A nanobody against a GCN5 family acetyltransferase

The starting design is a nanobody that lays all three CDR loops and part of its framework against a largely loop-built surface of a GCN5 family acetyltransferase. Nothing here rests on a binding measurement: the structures and the effects of mutations are all predictions.

Target sequence: MNQADTFSYRTKDLVIELATPEDYERVGELTAQSYFAAGHFETPEDSYLQFVRKVRERAEQAEIYVVRREAKIVGSMTLIQIGSDYADIALPGELEIRMLSVDPAAQRGGIGRAMVGATIERARSLPGINAVSLTTGSTWHSARALYESMDFVHVPQRDWVVPGTDISLVVYARKL

Starting nanobody: EVQLVESGGGLVQAGGSLRLSCVASGITIRYTLMAWYRQPPGNERDWVATIQATYKRYADSVKGRFTVSRDNAKNTLYLQMNSLEPEDTATYYCWDYRYKIWGQGTLVTVSS

A model of the two together, with the target as the first chain:
């Protein structure tokens, strides 16, 4: 077992811990459903939504976390360092959050904040990591407000449009 | 210095095939999202294909005919183009997300 297997983050009634193989199907479904419900995809059959369901493969190259409330999975996220095929925007020294999702039925429970808080704590425990980074949609105002409230700073020179779409992504980073 | 250099363009008959290469230096392509674009004569640059981890996307006009891939050991992005049509005539560019850079392009001409 590596050090990620012992990492746990607890706040209020939430427990954030590394996903096990028994969690992977639920993580994939939660992530795809959450992304579709957010209105960013035209159909649940979108190839990206199918890509996020490939949780077992992702777990081979990244740390996948679940958020439990009363033993139910209500959120998930993937933490990635440069060197993984799943690193999207990460620079050396950054821990990147990808595929952060909250069960739509559980949105008002502070779950997103708990996941970001857990990420900051995990980043502090990792050698060579001095920042957390992520992307979010330019019009996703509640997500942007959350990150800004947790001392993330918009880094406009890193912003981009997803090739072949009109999806504008903004990059946020937080120094530790 | 970060650089992208495309090659492999040329004149080809309709129905033929070409393989384009994009050699990167100063950046490790495994760790970044990369894309192919093309600019037909007198037109704007159009998206062709994207590769990100194991995830690949293609413009509708090239699906089933073009394949994007990379060779991490050679730090090279490829575009395999099959069943070429005159409408595929363009200068082809590779693009890197992390540094927001373009290559200088390679011309593909498909004759009828």
């Amino acid at each position: 077992m590596n050090q990620a297997d012992t990492f746990s983050y607890r706040t209020k009634d939430l427990v954030i811990e590394l996903a096990t193989p028994e969690d992977y199907e639920r993580v994939g479904e939660l992530t795809a459903q959450s992304y579709f419900a957010a209105g960013h995809f035209e159909t649940p059959e979108d190839s990206y939504l199918q890509f996020v369901r490939k949780v077992r493969e992702r777990a081979e190259q990244a740390e996948i976390y679940v958020v439990r409330r009363e033993a139910k999975i209500v959120g998930s996220m993937t933490l990635i360092q440069i060197g993984s095929d799943y690193a999207d925007i990460a620079l050396p020294g950054e821990l990147e959050i990808r595929m952060l999702s909250v069960d739509p039925a559980a949105q008002r429970g502070g779950i997103g904040r708990a996941m970001v808080g857990a990420t900051i704590e995990r980043a502090r425990s990792l050698p060579g990591i001095n920042a957390v980074s992520l992307t979010t949609g330019s019009t996703w105002h509640s997500a942007r407000a959350l990150y800004e409230s947790m001392d993330f700073v918009h880094v406009p020179q890193r912003d981009w449009v997803v090739p072949g779409t009109d999806i504008s992504l903004v990059v946020y980073a937080r120094k530790l | 210095e970060v650089q992208l250099v495309e090659s492999g363009g040329g004149l080809v008959q309709a129905g033929g095939s070409l393989r384009l290469s994009c050699v990167a230096s100063g950046i490790t392509i495994r760790y970044t999202l990369m894309a192919w674009y093309r600019q037909p004569p007198g037109n704007e640059r159009d998206w062709v294909a994207t590769i990100q981890a194991t995830y690949k996307r293609y413009a509708d006009s090239v699906k089933g005919r073009f394949t994007v891939s990379r060779d991490n050991a050679k730090n090279t992005l490829y575009l395999q183009m099959n069943s070429l049509e005159p409408e595929d005539t363009a200068t082809y560019y590779c693009w890197d997300y992390r540094y927001k850079i373009w290559g200088q392009g390679t011309l593909v001409t498909v004759s009828s």

Residues are numbered sequentially along each chain, not by an antibody scheme. The nanobody's CDR1 meets target Gly83 and Asp85, while CDR2 reaches Asp85, Tyr86, Asp88 and the helix bearing Ser47, Tyr48 and Phe51. CDR3 lies between target Ile89 and Ala90 on one side and Arg158 to Trp160 on the other, and several binder side chains surround target Pro163. Each candidate mutates the current lead, initially this design, and is compared with it.

With valine in place of Arg57 in CDR2, predicted affinity falls. Arginine hydrogen-bonds to the backbone of target Pro163, whereas the short, nonpolar valine makes no lasting contact. Binder Tyr55 also loses its hydrogen bond to target Ser47.

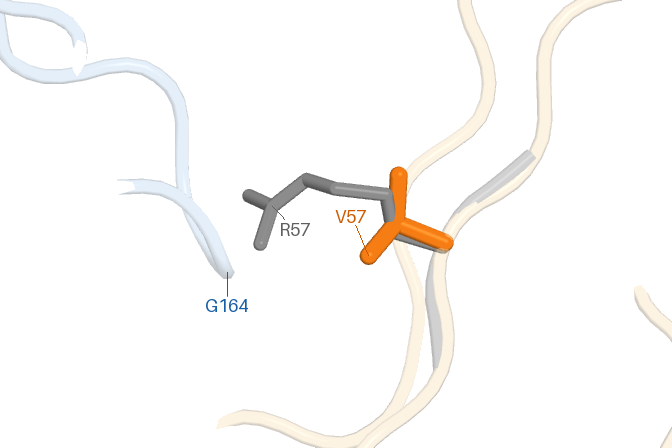
Valine in place of Arg57 near target Gly164, with the old binder overlaid on the new pose; in close-ups the old side chain is gray, the new one orange and the target blue. These views use one predicted model apiece and draw its polar contacts as dashes; some don't hold up in repeat predictions, and the text doesn't count them.

The next candidate combines valine in place of Arg30, phenylalanine in place of Tyr55 and histidine in place of Arg98. The predicted effect is negative. Valine gives up a salt bridge to target Asp85, and phenylalanine still rests on the helix but lacks the hydroxyl that bonded to Ser47. Histidine bonds to the target backbone at Asp88 instead of Ala90. No single mutation can be blamed.

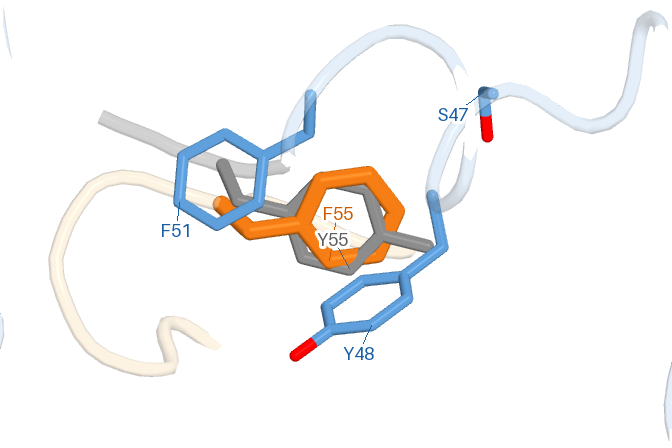
Phenylalanine in place of Tyr55, with target Ser47, Tyr48 and Phe51.

Tyrosine in place of Arg98, in CDR3, is inferior by the score. Arginine donates a hydrogen bond to the backbone of target Ala90, which a rigid ring may be poorly shaped to reach. The mutant's placement is too uncertain to confirm this.

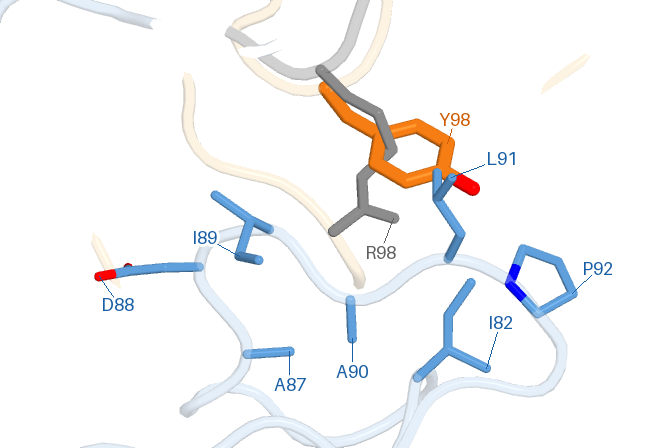
Tyrosine in place of Arg98, with target Ile82 and Ala87 to Pro92.

Predicted affinity decreases with serine in place of Arg57. Serine is probably too short to reproduce the bond to target Pro163, although no reliable binding arrangement emerges.

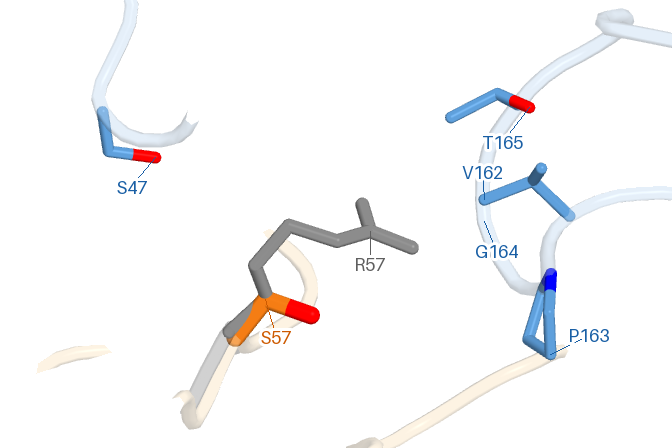
Serine in place of Arg57, with target Ser47 and Val162 to Thr165.

Isoleucine in place of Lys100, in CDR3, gives lower predicted affinity. Lysine hydrogen-bonds to the backbone of target Arg158 and Asp159, while isoleucine forms no persistent contact. The bonds from binder Tyr55 and Arg98 disappear too, suggesting a wider disturbance.

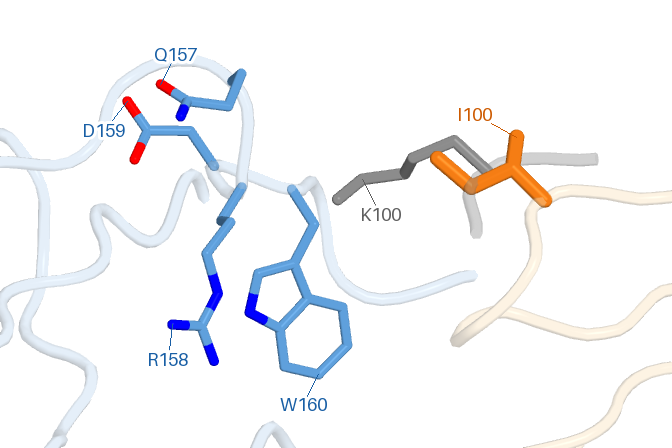
Isoleucine in place of Lys100, with target Gln157 to Trp160.

For valine in place of Tyr55, in CDR2, the predicted effect is negative. Tyrosine covers target Ser47, Tyr48 and Phe51 and bonds to the serine; valine reaches only Tyr48. Binder Arg57 also lets go of target Pro163. A small branched side chain apparently cannot span this helix face.

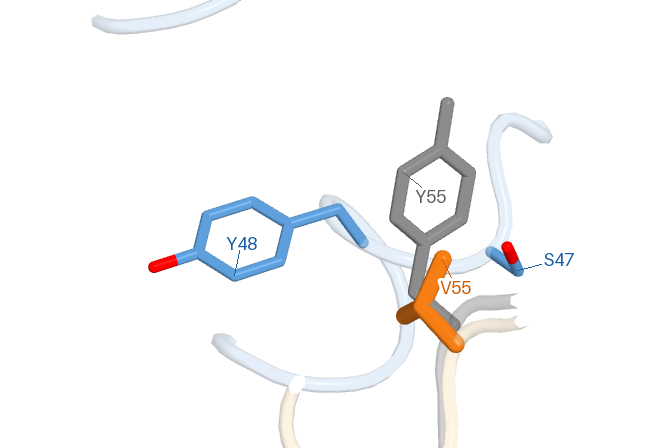
Valine in place of Tyr55 beside target Ser47 and Tyr48, with the old binder overlaid on the new pose.

With tyrosine in place of Lys100, predicted affinity decreases. The bonds to the backbone of target Arg158 and Asp159 survive, and the residue adds packing against Arg158, so local contacts do not explain the result. The cost may lie elsewhere, as binder Ala35 leaves target Pro163 and binder Tyr55 loses its bond to Ser47.

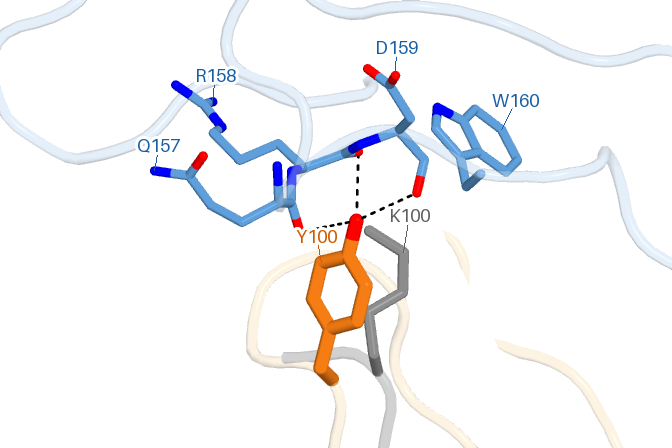
Tyrosine in place of Lys100, with target Gln157 to Trp160.

Glutamine in place of Arg57 makes predicted affinity fall sharply. The modelled complex is unreliable, leaving the size of the drop unexplained. Valine, serine and glutamine all lack arginine's reach and charge, either of which may matter near target Pro163.

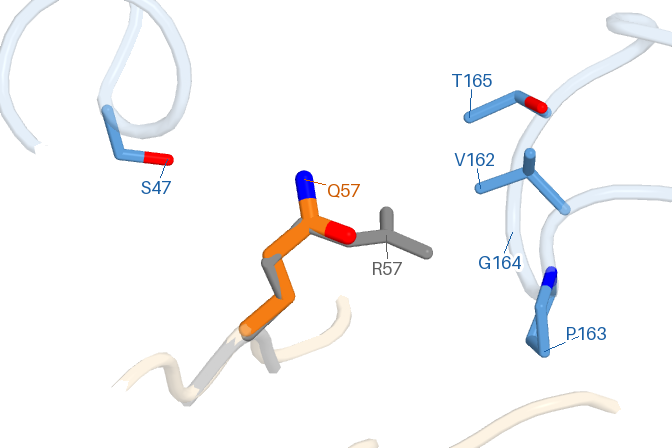
Glutamine in place of Arg57, with target Ser47 and Val162 to Thr165.

Serine in place of Arg30, in CDR1, leaves predicted affinity about the same, and the current lead stays. The salt bridge to target Asp85 is lost, and serine only grazes Ser84 and Asp85. That ion pair seems to contribute little, perhaps because water competes for both charges.

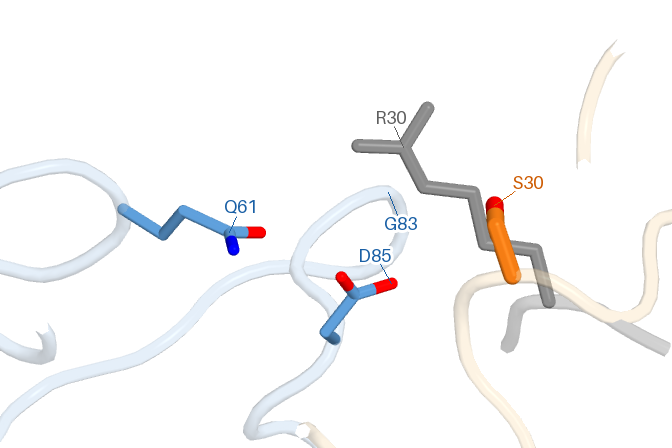
Serine in place of Arg30, with target Gln61, Gly83 and Asp85.

Arginine in place of Tyr55 is inferior by the score. It abandons tyrosine's helix contacts to lie against target Phe41 and form a salt bridge with Asp46, while binder Gln52 loses its bond to target Asp88. The new ion pair apparently cannot make up for the aromatic packing.

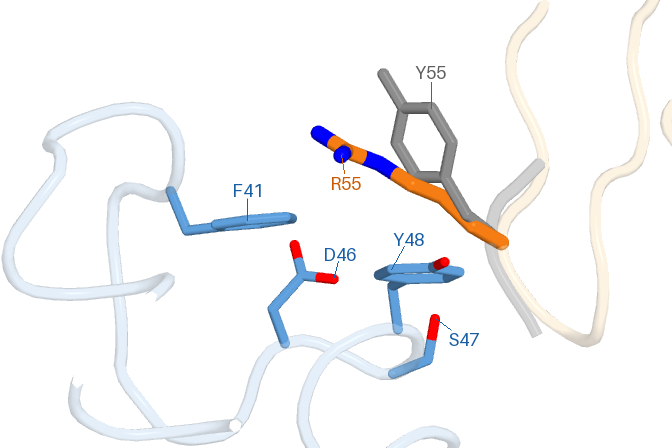
Arginine in place of Tyr55 near target Phe41, Asp46, Ser47 and Tyr48, with the old binder overlaid on the new pose.

With serine in place of Tyr31, in CDR1, predicted affinity rises, and this candidate becomes the current lead. Tyrosine leaned on target Gly83; serine lightly brushes much of the loop from Ile82 to Asp88. Binder Ala53 gains contact with target Phe51, and binder Tyr55 bonds to the backbone of Tyr48. Removing the ring may let the nanobody settle closer.

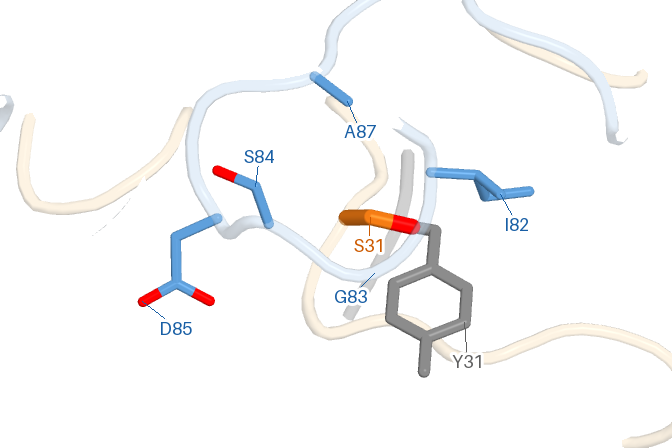
Serine in place of Tyr31, with target Ile82 to Asp85 and Ala87.

Lysine in place of Arg98 has a positive predicted effect and is carried forward alongside Ser31. In the lead it replaces, arginine touches target Ile82, Ala90 and Leu91 and bonds to the backbone of Ala87 and Ala90. Lysine keeps the Ala90 bond and lies against Ile89 and Leu91. Its slimmer chain may fit these hydrophobic residues better while still delivering a donor to the backbone.

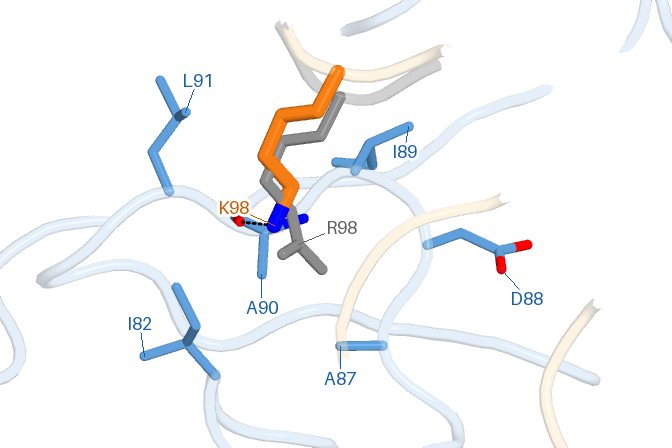
Lysine in place of Arg98, with target Ile82 and Ala87 to Leu91.

Threonine in place of Ser31 gives much lower predicted affinity. In the current lead, serine hydrogen-bonds to the backbone of target Gly83 and Ser84. Threonine, like the original tyrosine, merely rests on Gly83. Even one extra methyl group seems to keep the hydroxyl from its partners.

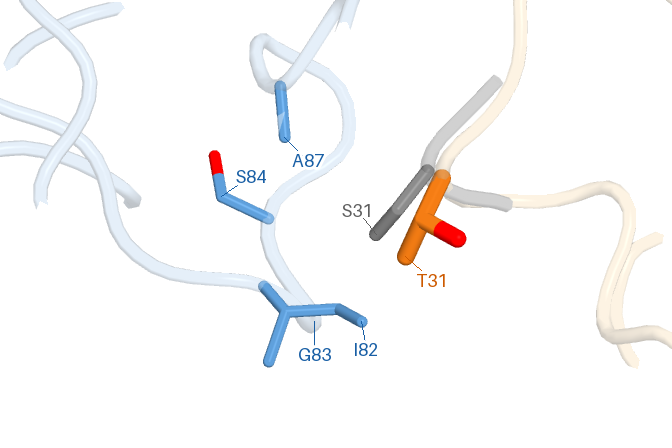
Threonine in place of Ser31, with target Ile82, Gly83, Ser84 and Ala87.

Predicted affinity decreases steeply with glutamate in place of Ala53, in CDR2. Alanine nestles among target Phe51, Asp85 and Tyr86, but glutamate retains only Phe51, and binder Ser31 loses its bond to target Gly83. A larger, negative side chain probably suits neither the confined space nor the neighbouring aspartate.

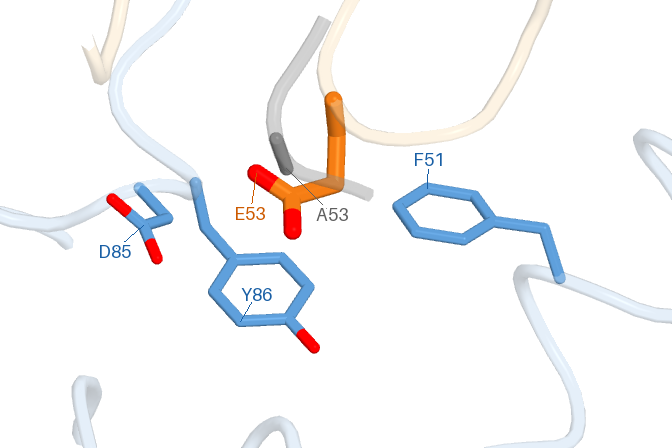
Glutamate in place of Ala53, with target Phe51, Asp85 and Tyr86.

Leucine in place of Tyr97, in CDR3, is superior by the score and joins the current lead. It gives up hydrogen bonds to target Trp160 and the Arg158 backbone, but keeps the packing against Ile89 and Trp160 and adds Asp88. Binder Lys100 gains a bond to the backbone of target Gln157. Nonpolar fit appears to matter more here than the hydroxyl.

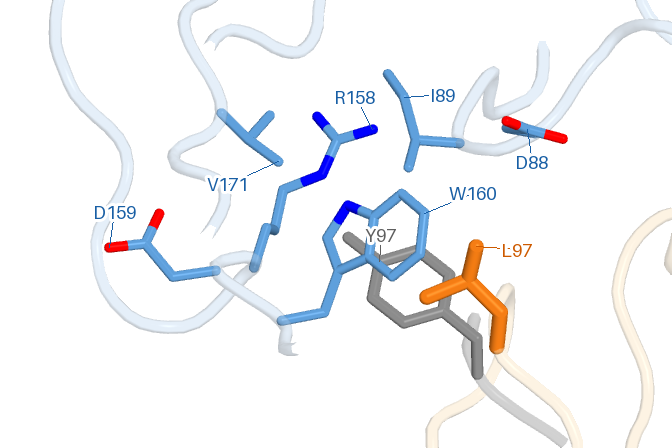
Leucine in place of Tyr97, with target Asp88, Ile89, Arg158 to Trp160 and Val171.

Another candidate carries aspartate in place of Thr28, glutamate in place of Gln52 and glutamine in place of Lys100. Predicted affinity increases, and all three are kept. Asp28 skims target Gly83, where threonine had no stable contact. Glu52 trades a hydrogen bond to target Asp88 for a salt bridge with the target's own Arg98, though it now sits near Asp88's like charge. Gln100 keeps the bonds to the backbone of target Arg158 and Asp159 but drops the one to Gln157. Binder Thr32 and Ala53 gain backbone-to-backbone hydrogen bonds with target Ala87 and Asp85, respectively. The benefit cannot be assigned to any one mutation.

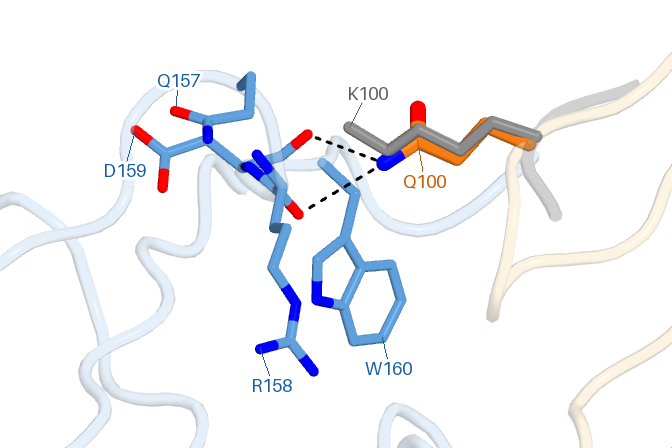
Glutamine in place of Lys100, with target Gln157 to Trp160.

This candidate is the best overall, carrying Asp28, Ser31, Glu52, Leu97, Lys98 and Gln100. Its predicted affinity is far higher than that of the starting design, and its interface is modelled with confidence.

Final nanobody: EVQLVESGGGLVQAGGSLRLSCVASGIDIRSTLMAWYRQPPGNERDWVATIEATYKRYADSVKGRFTVSRDNAKNTLYLQMNSLEPEDTATYYCWDLKYQIWGQGTLVTVSS

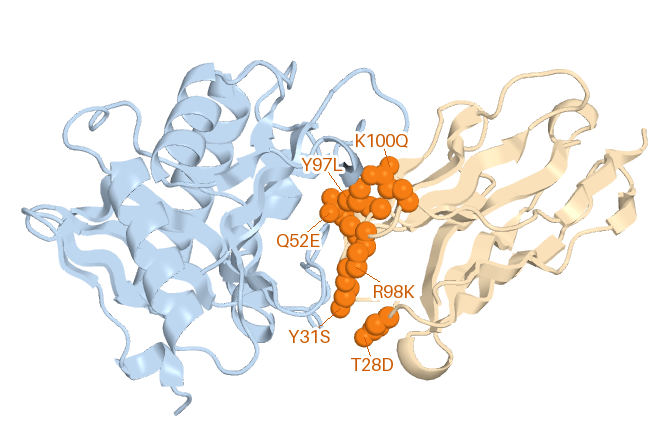
The whole final complex, with the target pale blue, the binder pale orange and side chains that differ from the start as orange spheres.

The predictions favor a binder that fits closely against the target's loops and hydrogen-bonds to their backbone. Along the target stretch from Gly83 to Leu91, that means small residues at binder positions 31 and 53, serine and alanine, and a slender lysine at 98. Binder position 97 suits leucine, between target Ile89 and Trp160. The target helix favors tyrosine at binder position 55, and the Pro163 loop favors arginine at 57. Binder position 100 does well with lysine or, in combination, glutamine, bonding to target Arg158 and Asp159. Glutamate at binder position 52 is supported only in that same combination, and the salt bridge from binder Arg30 appears dispensable.

On the binder, the predictions argue against bulk or branching at 31, glutamate at 53, loss of the ring at 55, shorter neutral residues at 57, tyrosine at 98, and isoleucine or tyrosine at 100.